# A minibinder against an Asp23/Gls24 family protein

## The surface under the binder

The binder covered an exposed β-strand of the target, the hydrophobic start of a neighbouring helix, and the loops around them. The target was an Asp23/Gls24 family envelope stress response protein from Bacteria candidate phyla, possibly a single domain of it. Every structure and binding effect described here came from computation, and none was measured.

Target sequence: MEKERAYRVEKKVLVELVRKIVKEVEGVYSIKKGMLGGGIRIKQPPEGVEIWLGLIIKRGVSIPAVVEEVQSKLKKEIEATLGISVKKIGIVIKKIKF

Starting binder, 66 residues: GDEDGDLELVFVINRDFEDGKYEIGVKTGDKEFAEAFKKNKDDPAAQAKLVDEFAEKLAEEKLKAA

Predicted starting complex, target first:
């Protein structure tokens, strides 16, 4: 029996959706600019999507709380919108903006 | 402006939804913080609290230097 392949989504679609969702989260100053995908890295192994992004956070917010909201919102909205499974979300906090 | 900002901090926060694992990592030159963080390696809630305390400490130091 062959294993069922996971859905694959064009990387650009995922990057745009991630960017939109993250901008909605209070406490995020910006997504750290990177080489490809504006600081968003995506892997799509068969078992689910893995997302990595760098953030700049506003001063005066709880970093763990903001990150939890970002991770929860990304998982829920990506799965609802694209019908794919999100397995991992990693967030790198690069700076705090004053 | 300056894309480095006022503070250079690297916190890595990973969430694995398959096994529910939640990990916080830190890359810093502050040895006291790094030791406190390592001492709490089995307590993600304590590590999360240390992240916020460290960020506030650095913000206070930055403001005093101005």
């Amino acid at each position: 029996m062959e294993k069922e392949r996971a859905y694959r989504v064009e990387k650009k679609v995922l990057v745009e959706l991630v960017r939109k969702i993250v901008k909605e989260v209070e406490g995020v100053y910006s997504i750290k600019k990177g080489m490809l995908g504006g600081g968003i890295r995506i892997k799509q192994p068969p078992e689910g999507v893995e997302i990595w992004l760098g953030l700049i956070i506003k001063r005066g917010v709880s970093i763990p709380a903001v990150v939890e909201e970002v991770q929860s919102k990304l998982k829920k909205e990506i799965e609802a919108t694209l019908g794919i499974s999100v397995k991992k979300i990693g967030i790198v906090i690069k700076k705090i903006k004053f | 402006g300056d894309e480095d900002g006022d503070l250079e901090l690297v916190f890595v926060i990973n969430r694995d939804f398959e096994d529910g694992k939640y990990e916080i990592g830190v890359k810093t030159g502050d040895k006291e913080f790094a030791e406190a963080f390592k001492k709490n390696k089995d307590d993600p809630a304590a590590q999360a609290k240390l992240v916020d305390e460290f960020a506030e400490k650095l913000a206070e130091e930055k403001l005093k230097a101005a």

The binder's first strand and its flanking loops paired with the target through backbone hydrogen bonds to Lys87, Ile89, Ile91, Ile93 and Lys94. Binder Phe11, Ile13 and Phe17 reached across to the target helix, while the binder's second helix lay over target Arg59, Ser62, Ile63 and Pro64. Each trial altered the template, meaning the best design up to that point, and was judged against it.

## The binder strand and the loop before it

Trial 1 changed binder Phe11 to Trp, and the design ranked worse. In the strand, Phe11 had rested against target Ile63 and Ile93 and made a backbone hydrogen bond with Ile93. The Trp variant could not be placed reliably on the target, so its contacts were unknown. The larger indole may not have fitted between the two isoleucines. Phe11 stayed.

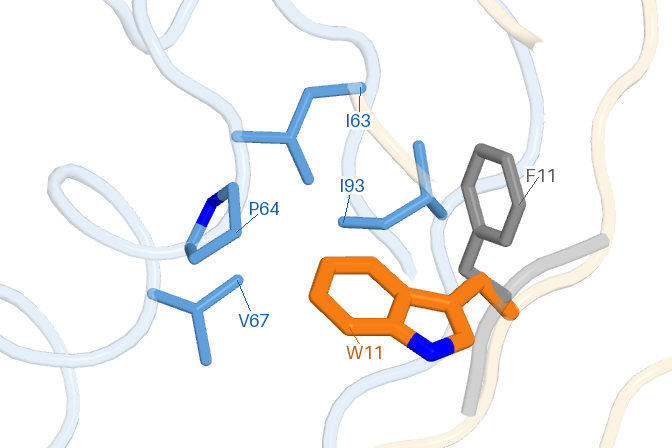
Binder Phe11 to Trp near target Ile63, Pro64, Val67 and Ile93, with the old side chain gray, the new one orange and target residues blue. Each close-up shows one of several predicted models, with close polar atoms joined by dashes; the text counts only contacts that most of the models share.

In trial 2, binder Asp4 to Glu left the ranking about the same. Neither residue, in the N-terminal loop, kept up any contact with the target, so a longer acid apparently had nothing to reach. The template was unchanged.

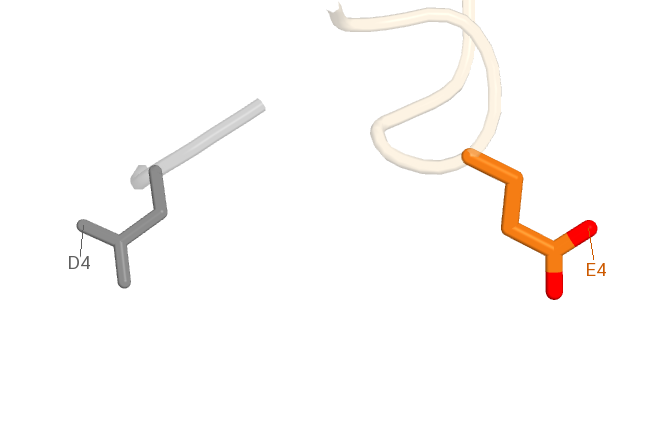
Binder Asp4 to Glu, with the old binder laid onto the new pose and no target residue close enough to draw.

Binder Val10 to Leu, in trial 3, outperformed the template in silico and was carried forward. Val10 had only grazed target Val92 and Ile93 from the strand, and Leu did the same while also brushing Lys94. Elsewhere, binder Arg15 stopped packing against target Gln71. These small shifts did not explain the gain.

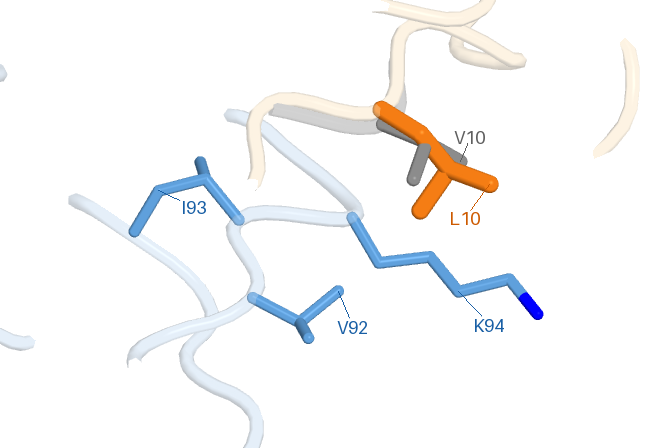
Binder Val10 to Leu beside target Val92, Ile93 and Lys94.

## The binder helix over target Ser62 and Ile63

Trial 4 took binder Ala55 to Ser, with no real change in rank. Both small side chains made only glancing contact with target Ile63 and Ile96, and the added hydroxyl found no hydrogen bond on the target. Ala55 remained.

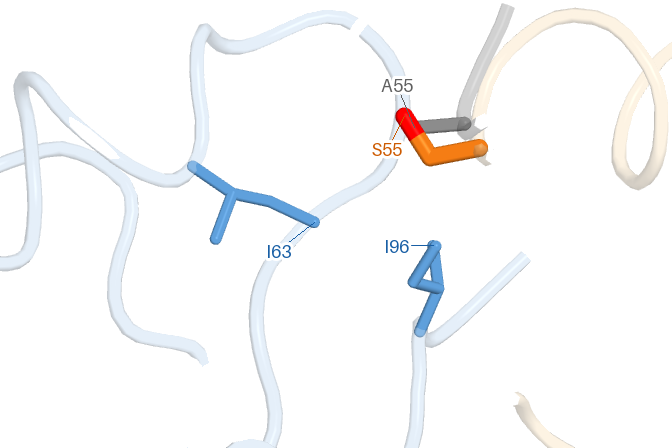
Binder Ala55 to Ser near target Ile63 and Ile96.

With binder Asp52 changed to Ser in trial 5, the design ranked far worse. Asp52 had hydrogen-bonded to target Ser62 and the backbone of Ile63, and had packed against Ser62 and Pro64. This resembled a helix cap, in which a carboxylate accepts a bond from an exposed amide at the start of a helix. Ser gave no trustworthy model of the complex, perhaps because it was too short and lacked the charge. It was discarded.

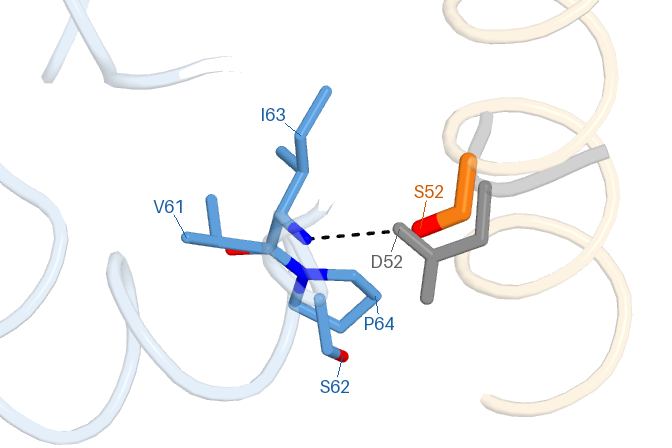
Binder Asp52 to Ser facing target Val61, Ser62, Ile63 and Pro64.

Trial 6 changed the same Asp52 to Glu, which underperformed by a wide margin in silico. Again no dependable binding arrangement emerged to replace the bonds to target Ser62 and Ile63. Since Glu preserved the charge and added only a methylene, the site seemed to need a carboxylate at just the reach of Asp, which was retained.

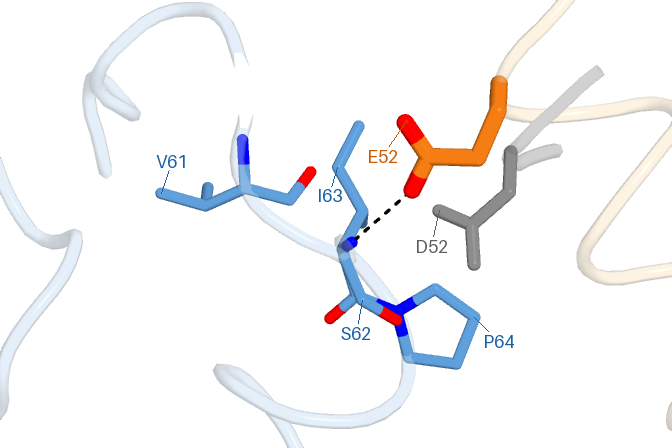
Binder Asp52 to Glu facing target Val61, Ser62, Ile63 and Pro64.

## Along the paired strands

In trial 7, binder Asn14 to Val ranked better and became the template. Asn14 had been in loose contact with target Trp52, Gln71 and Ile89 through Ile91, whereas Val packed against Trp52, Lys88 and Gly90. A β-branched hydrophobic residue favors strand geometry, and it probably suited the tryptophan ring and lysine stem better than an amide did. The gain came despite the loss of a salt bridge between binder Glu18 and target Lys87.

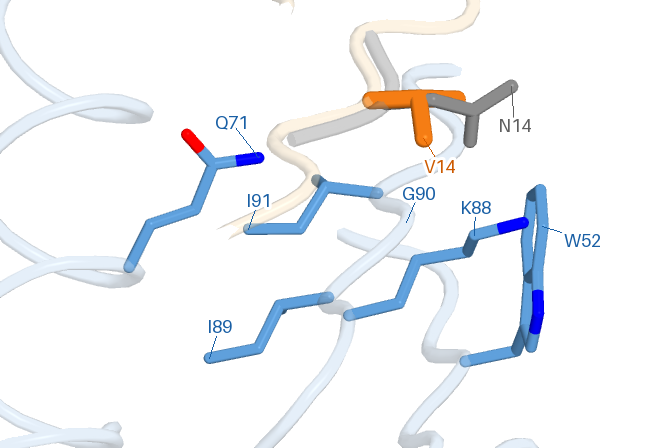
Binder Asn14 to Val among target Trp52, Lys88, Gly90 and neighbouring residues.

Changing binder Leu10 to Tyr in trial 8 made little difference to the ranking. The ring settled against target Val92 and Lys94, which Leu had only skimmed, but the fuller contact brought no predicted benefit. Leu10 stayed.

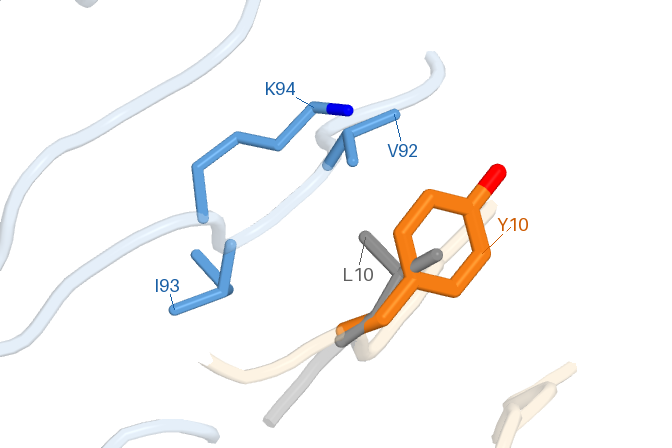
Binder Leu10 to Tyr beside target Val92, Ile93 and Lys94.

Trial 9, binder Arg15 to Asn, ranked level with the template and was not adopted. Both residues made the same backbone hydrogen bond to target Ile89, and binder Asp16 gained a salt bridge with target Lys88. Arginine's length and charge appeared dispensable here.

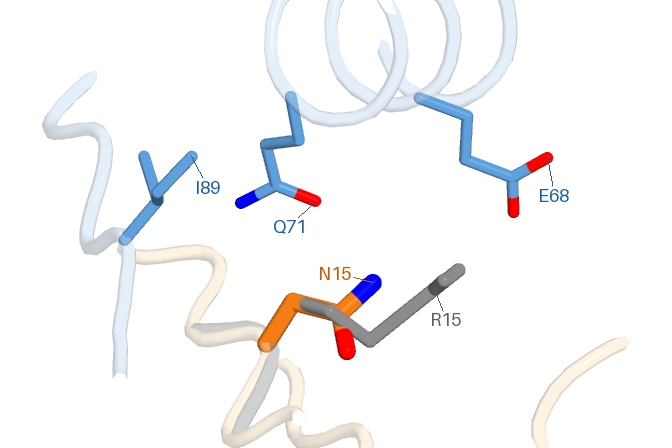
Binder Arg15 to Asn near target Glu68, Gln71 and Ile89.

Binder Leu9 to Val ranked better in trial 10 and was kept. In the template, Leu9, in the loop just before the strand, had packed only against target Ile96. Val lay along Ile93, Lys94, Lys95 and Ile96 and restored the backbone hydrogen bond to Lys94 seen in the starting design. Binder Glu8 also gained a salt bridge with target Lys95, while binder Phe17 lost contact with target Val86. Valine's preference for an extended backbone may have helped the strand pairing continue into the loop.

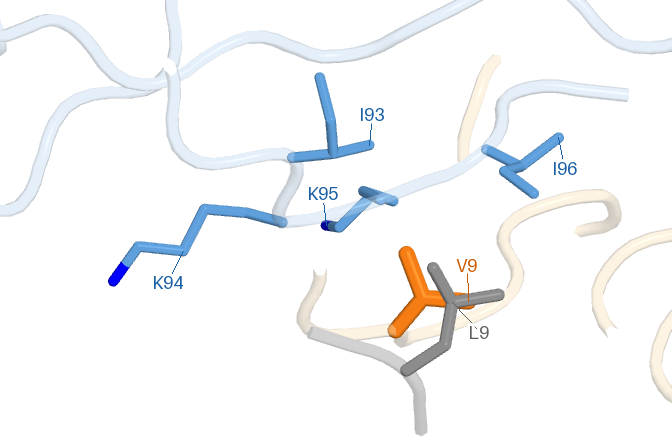
Binder Leu9 to Val alongside target Ile93, Lys94, Lys95 and Ile96.

In trial 11, binder Arg15 to Phe underperformed the template in silico and was dropped. The backbone bond to target Ile89 survived, but the ring added no packing of its own. Binder Phe17 regained target Val86, while binder Val12 lost target Trp52. Given the neutral result for Asn, a polar side chain may have been more at home near target Glu68 and Gln71, though the contacts did not settle the cause.

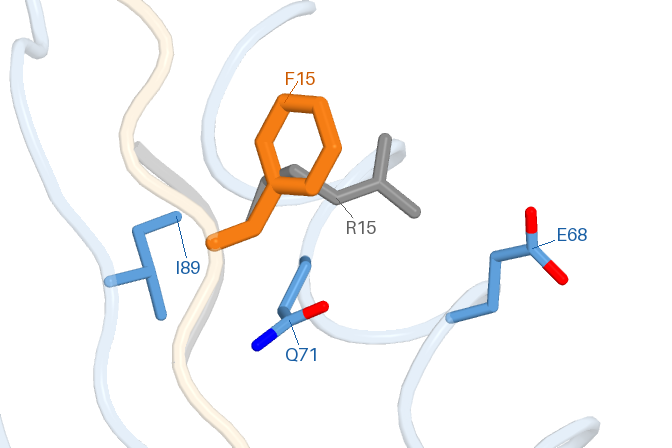
Binder Arg15 to Phe near target Glu68, Gln71 and Ile89.

Trial 12 changed binder Ile13 to Phe, which ranked better and entered the template. Ile13 had packed against target Val67 alone. Phe extended that contact to Ile63, Pro64 and Ile93 while preserving the hydrogen bonds from its backbone to Gln71 and Ile91. The ring probably filled hydrophobic space between the target's helix and strand that Ile had left open. Elsewhere, binder Phe17 recovered target Val86, and binder Val14 drew away from target Gly90.

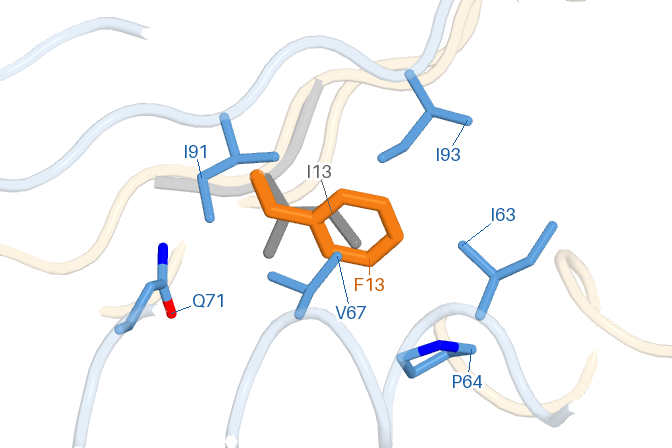
Binder Ile13 to Phe among target Ile63, Pro64, Val67, Gln71, Ile91 and Ile93.

## The target's C-terminal end and the edges of the site

Binder Gly5 to Asp, in trial 13, ranked much as the template did. Gly5, in the N-terminal loop, had made a backbone hydrogen bond with target Phe98, which Asp barely reached. That bond seemed to contribute little, and Gly5 was left in place.

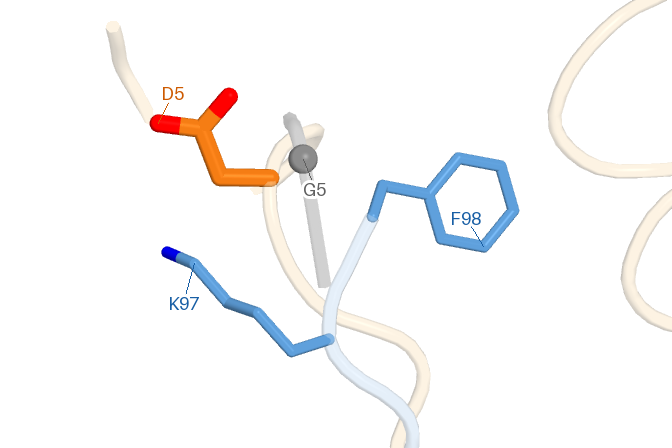
Binder Gly5 to Asp near target Lys97 and Phe98.

Trial 14 combined binder Ala55 to Val with Ala59 to Glu, and the pair outperformed the template in silico. Both sat in the second helix. Val55 packed against target Ile63, which Ala had only grazed. Glu59 kept alanine's contact with target Phe98, added packing against Arg59, and hydrogen-bonded to the backbone of Gly60.

The binder's N-terminal loop shifted too. Its Asp6 gave up a salt bridge with target Lys95 for packing on Lys97 and a bond to the Phe98 backbone, while binder Gly5 lost its bond to Phe98 and Val9 left Lys95. Better hydrophobic filling and the new polar contacts were both plausible causes, but neither change was tested alone. Both were carried forward.

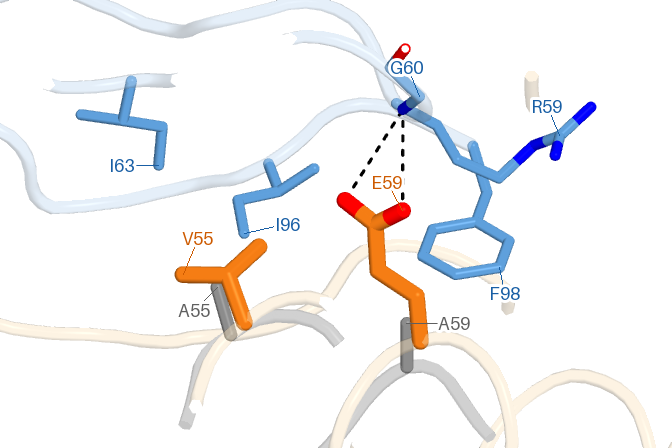
Binder Ala55 to Val and Ala59 to Glu near target Arg59, Gly60, Ile63, Ile96 and Phe98.

In trial 15, binder Ala48 to Lys had no appreciable effect on rank. From the second helix, Lys kept the contact with target Pro64 and reached Glu68, packing against it and forming a salt bridge. Exposed ion pairs often gain little over their interactions with water, which may have applied here. Ala48 stayed.

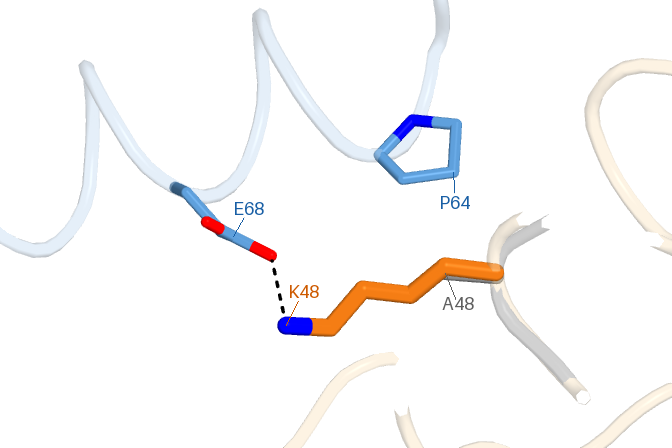
Binder Ala48 to Lys beside target Pro64 and Glu68.

Trial 16 changed binder Leu10 to Gly, and the result was roughly a tie. Leu had by then been packing against target Lys94. Gly only brushed Ile93, while binder Val9 regained target Lys95. With Gly, Leu and Tyr performing similarly, side-chain packing was an unlikely explanation for Leu's earlier advantage over Val. The template kept Leu10.

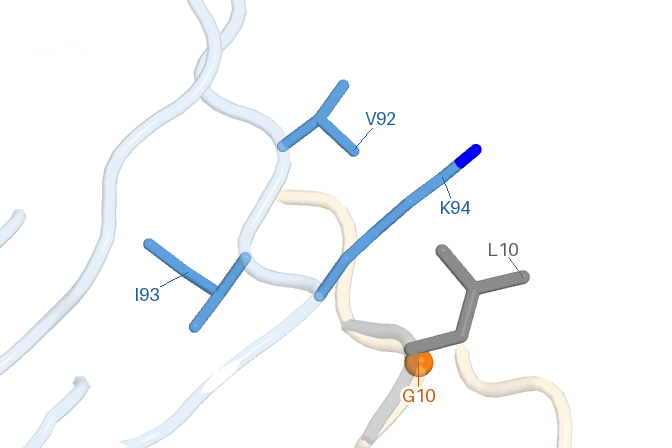
Binder Leu10 to Gly beside target Val92, Ile93 and Lys94.

Binder Asp6 to Glu, in trial 17, ranked neither better nor worse. Asp6 had packed against target Lys95 and Lys97, with a salt bridge to Lys97 and a hydrogen bond to the Phe98 backbone. Glu packed and paired with Lys95 instead, and binder Gly5 recovered its backbone bond to Phe98. The loop appeared to trade one set of contacts for a comparable one, and Asp6 was retained.

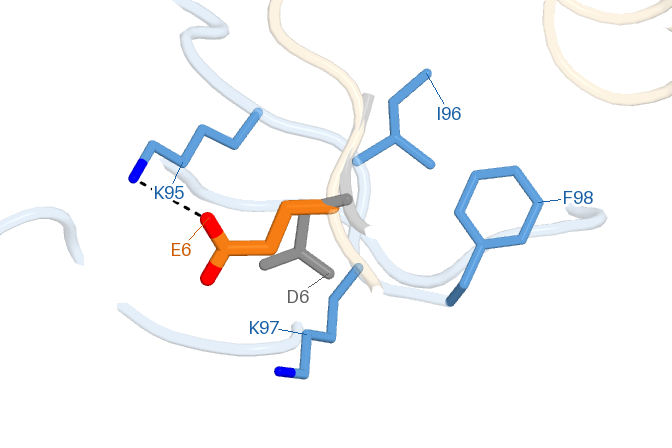
Binder Asp6 to Glu near target Lys95, Ile96, Lys97 and Phe98.

## The complete interface

The best design was the template from trial 14, carrying Leu9 to Val, Val10 to Leu, Ile13 to Phe, Asn14 to Val, Ala55 to Val and Ala59 to Glu. It ranked far better than the starting design, and its interface was predicted with confidence.

Final binder: GDEDGDLEVLFVFVRDFEDGKYEIGVKTGDKEFAEAFKKNKDDPAAQAKLVDEFVEKLEEEKLKAA

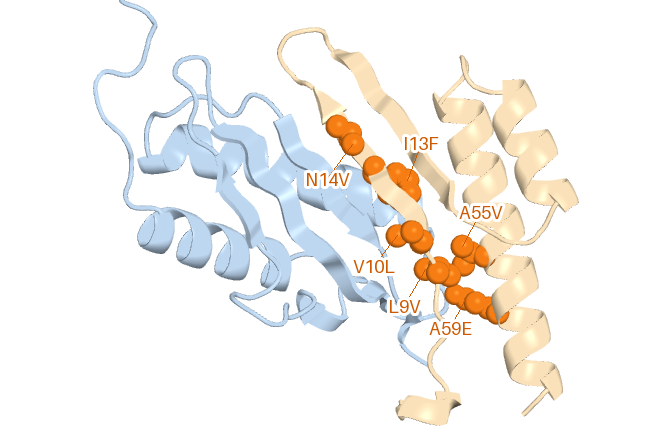
The whole final complex, with the target pale blue, the binder pale orange and side chains that differ from the start as orange spheres.

## What this target wants from a binder

The predictions favored a binder strand paired with the target's exposed edge, from Lys87 to Ile96, and hydrophobic side chains of carefully matched size. On the binder, that meant Phe at positions 11 and 13 against the patch around target Ile63 and Ile93, Val at 14 against Trp52, and Val at 9 where the pairing ran into the loop. Binder Phe17 packed against target Lys75, Val86 and Ile89, but was never varied.

In the binder helix, the strongest predicted preference was for Asp52, at the start of the target helix beside Ser62. Val55 and Glu59 were favored as a pair, covering target Ile63 and the region of Arg59, Gly60 and Phe98.

Binder position 10 accepted very different sizes, although Leu ranked better than Val, and position 15 accepted either polar residue tried. Acidic changes at positions 4 to 6 and an extra salt bridge from position 48 offered no predicted gain. The changes to avoid, on these predictions, were Trp at 11, Phe at 15 and, above all, Ser or Glu in place of Asp52.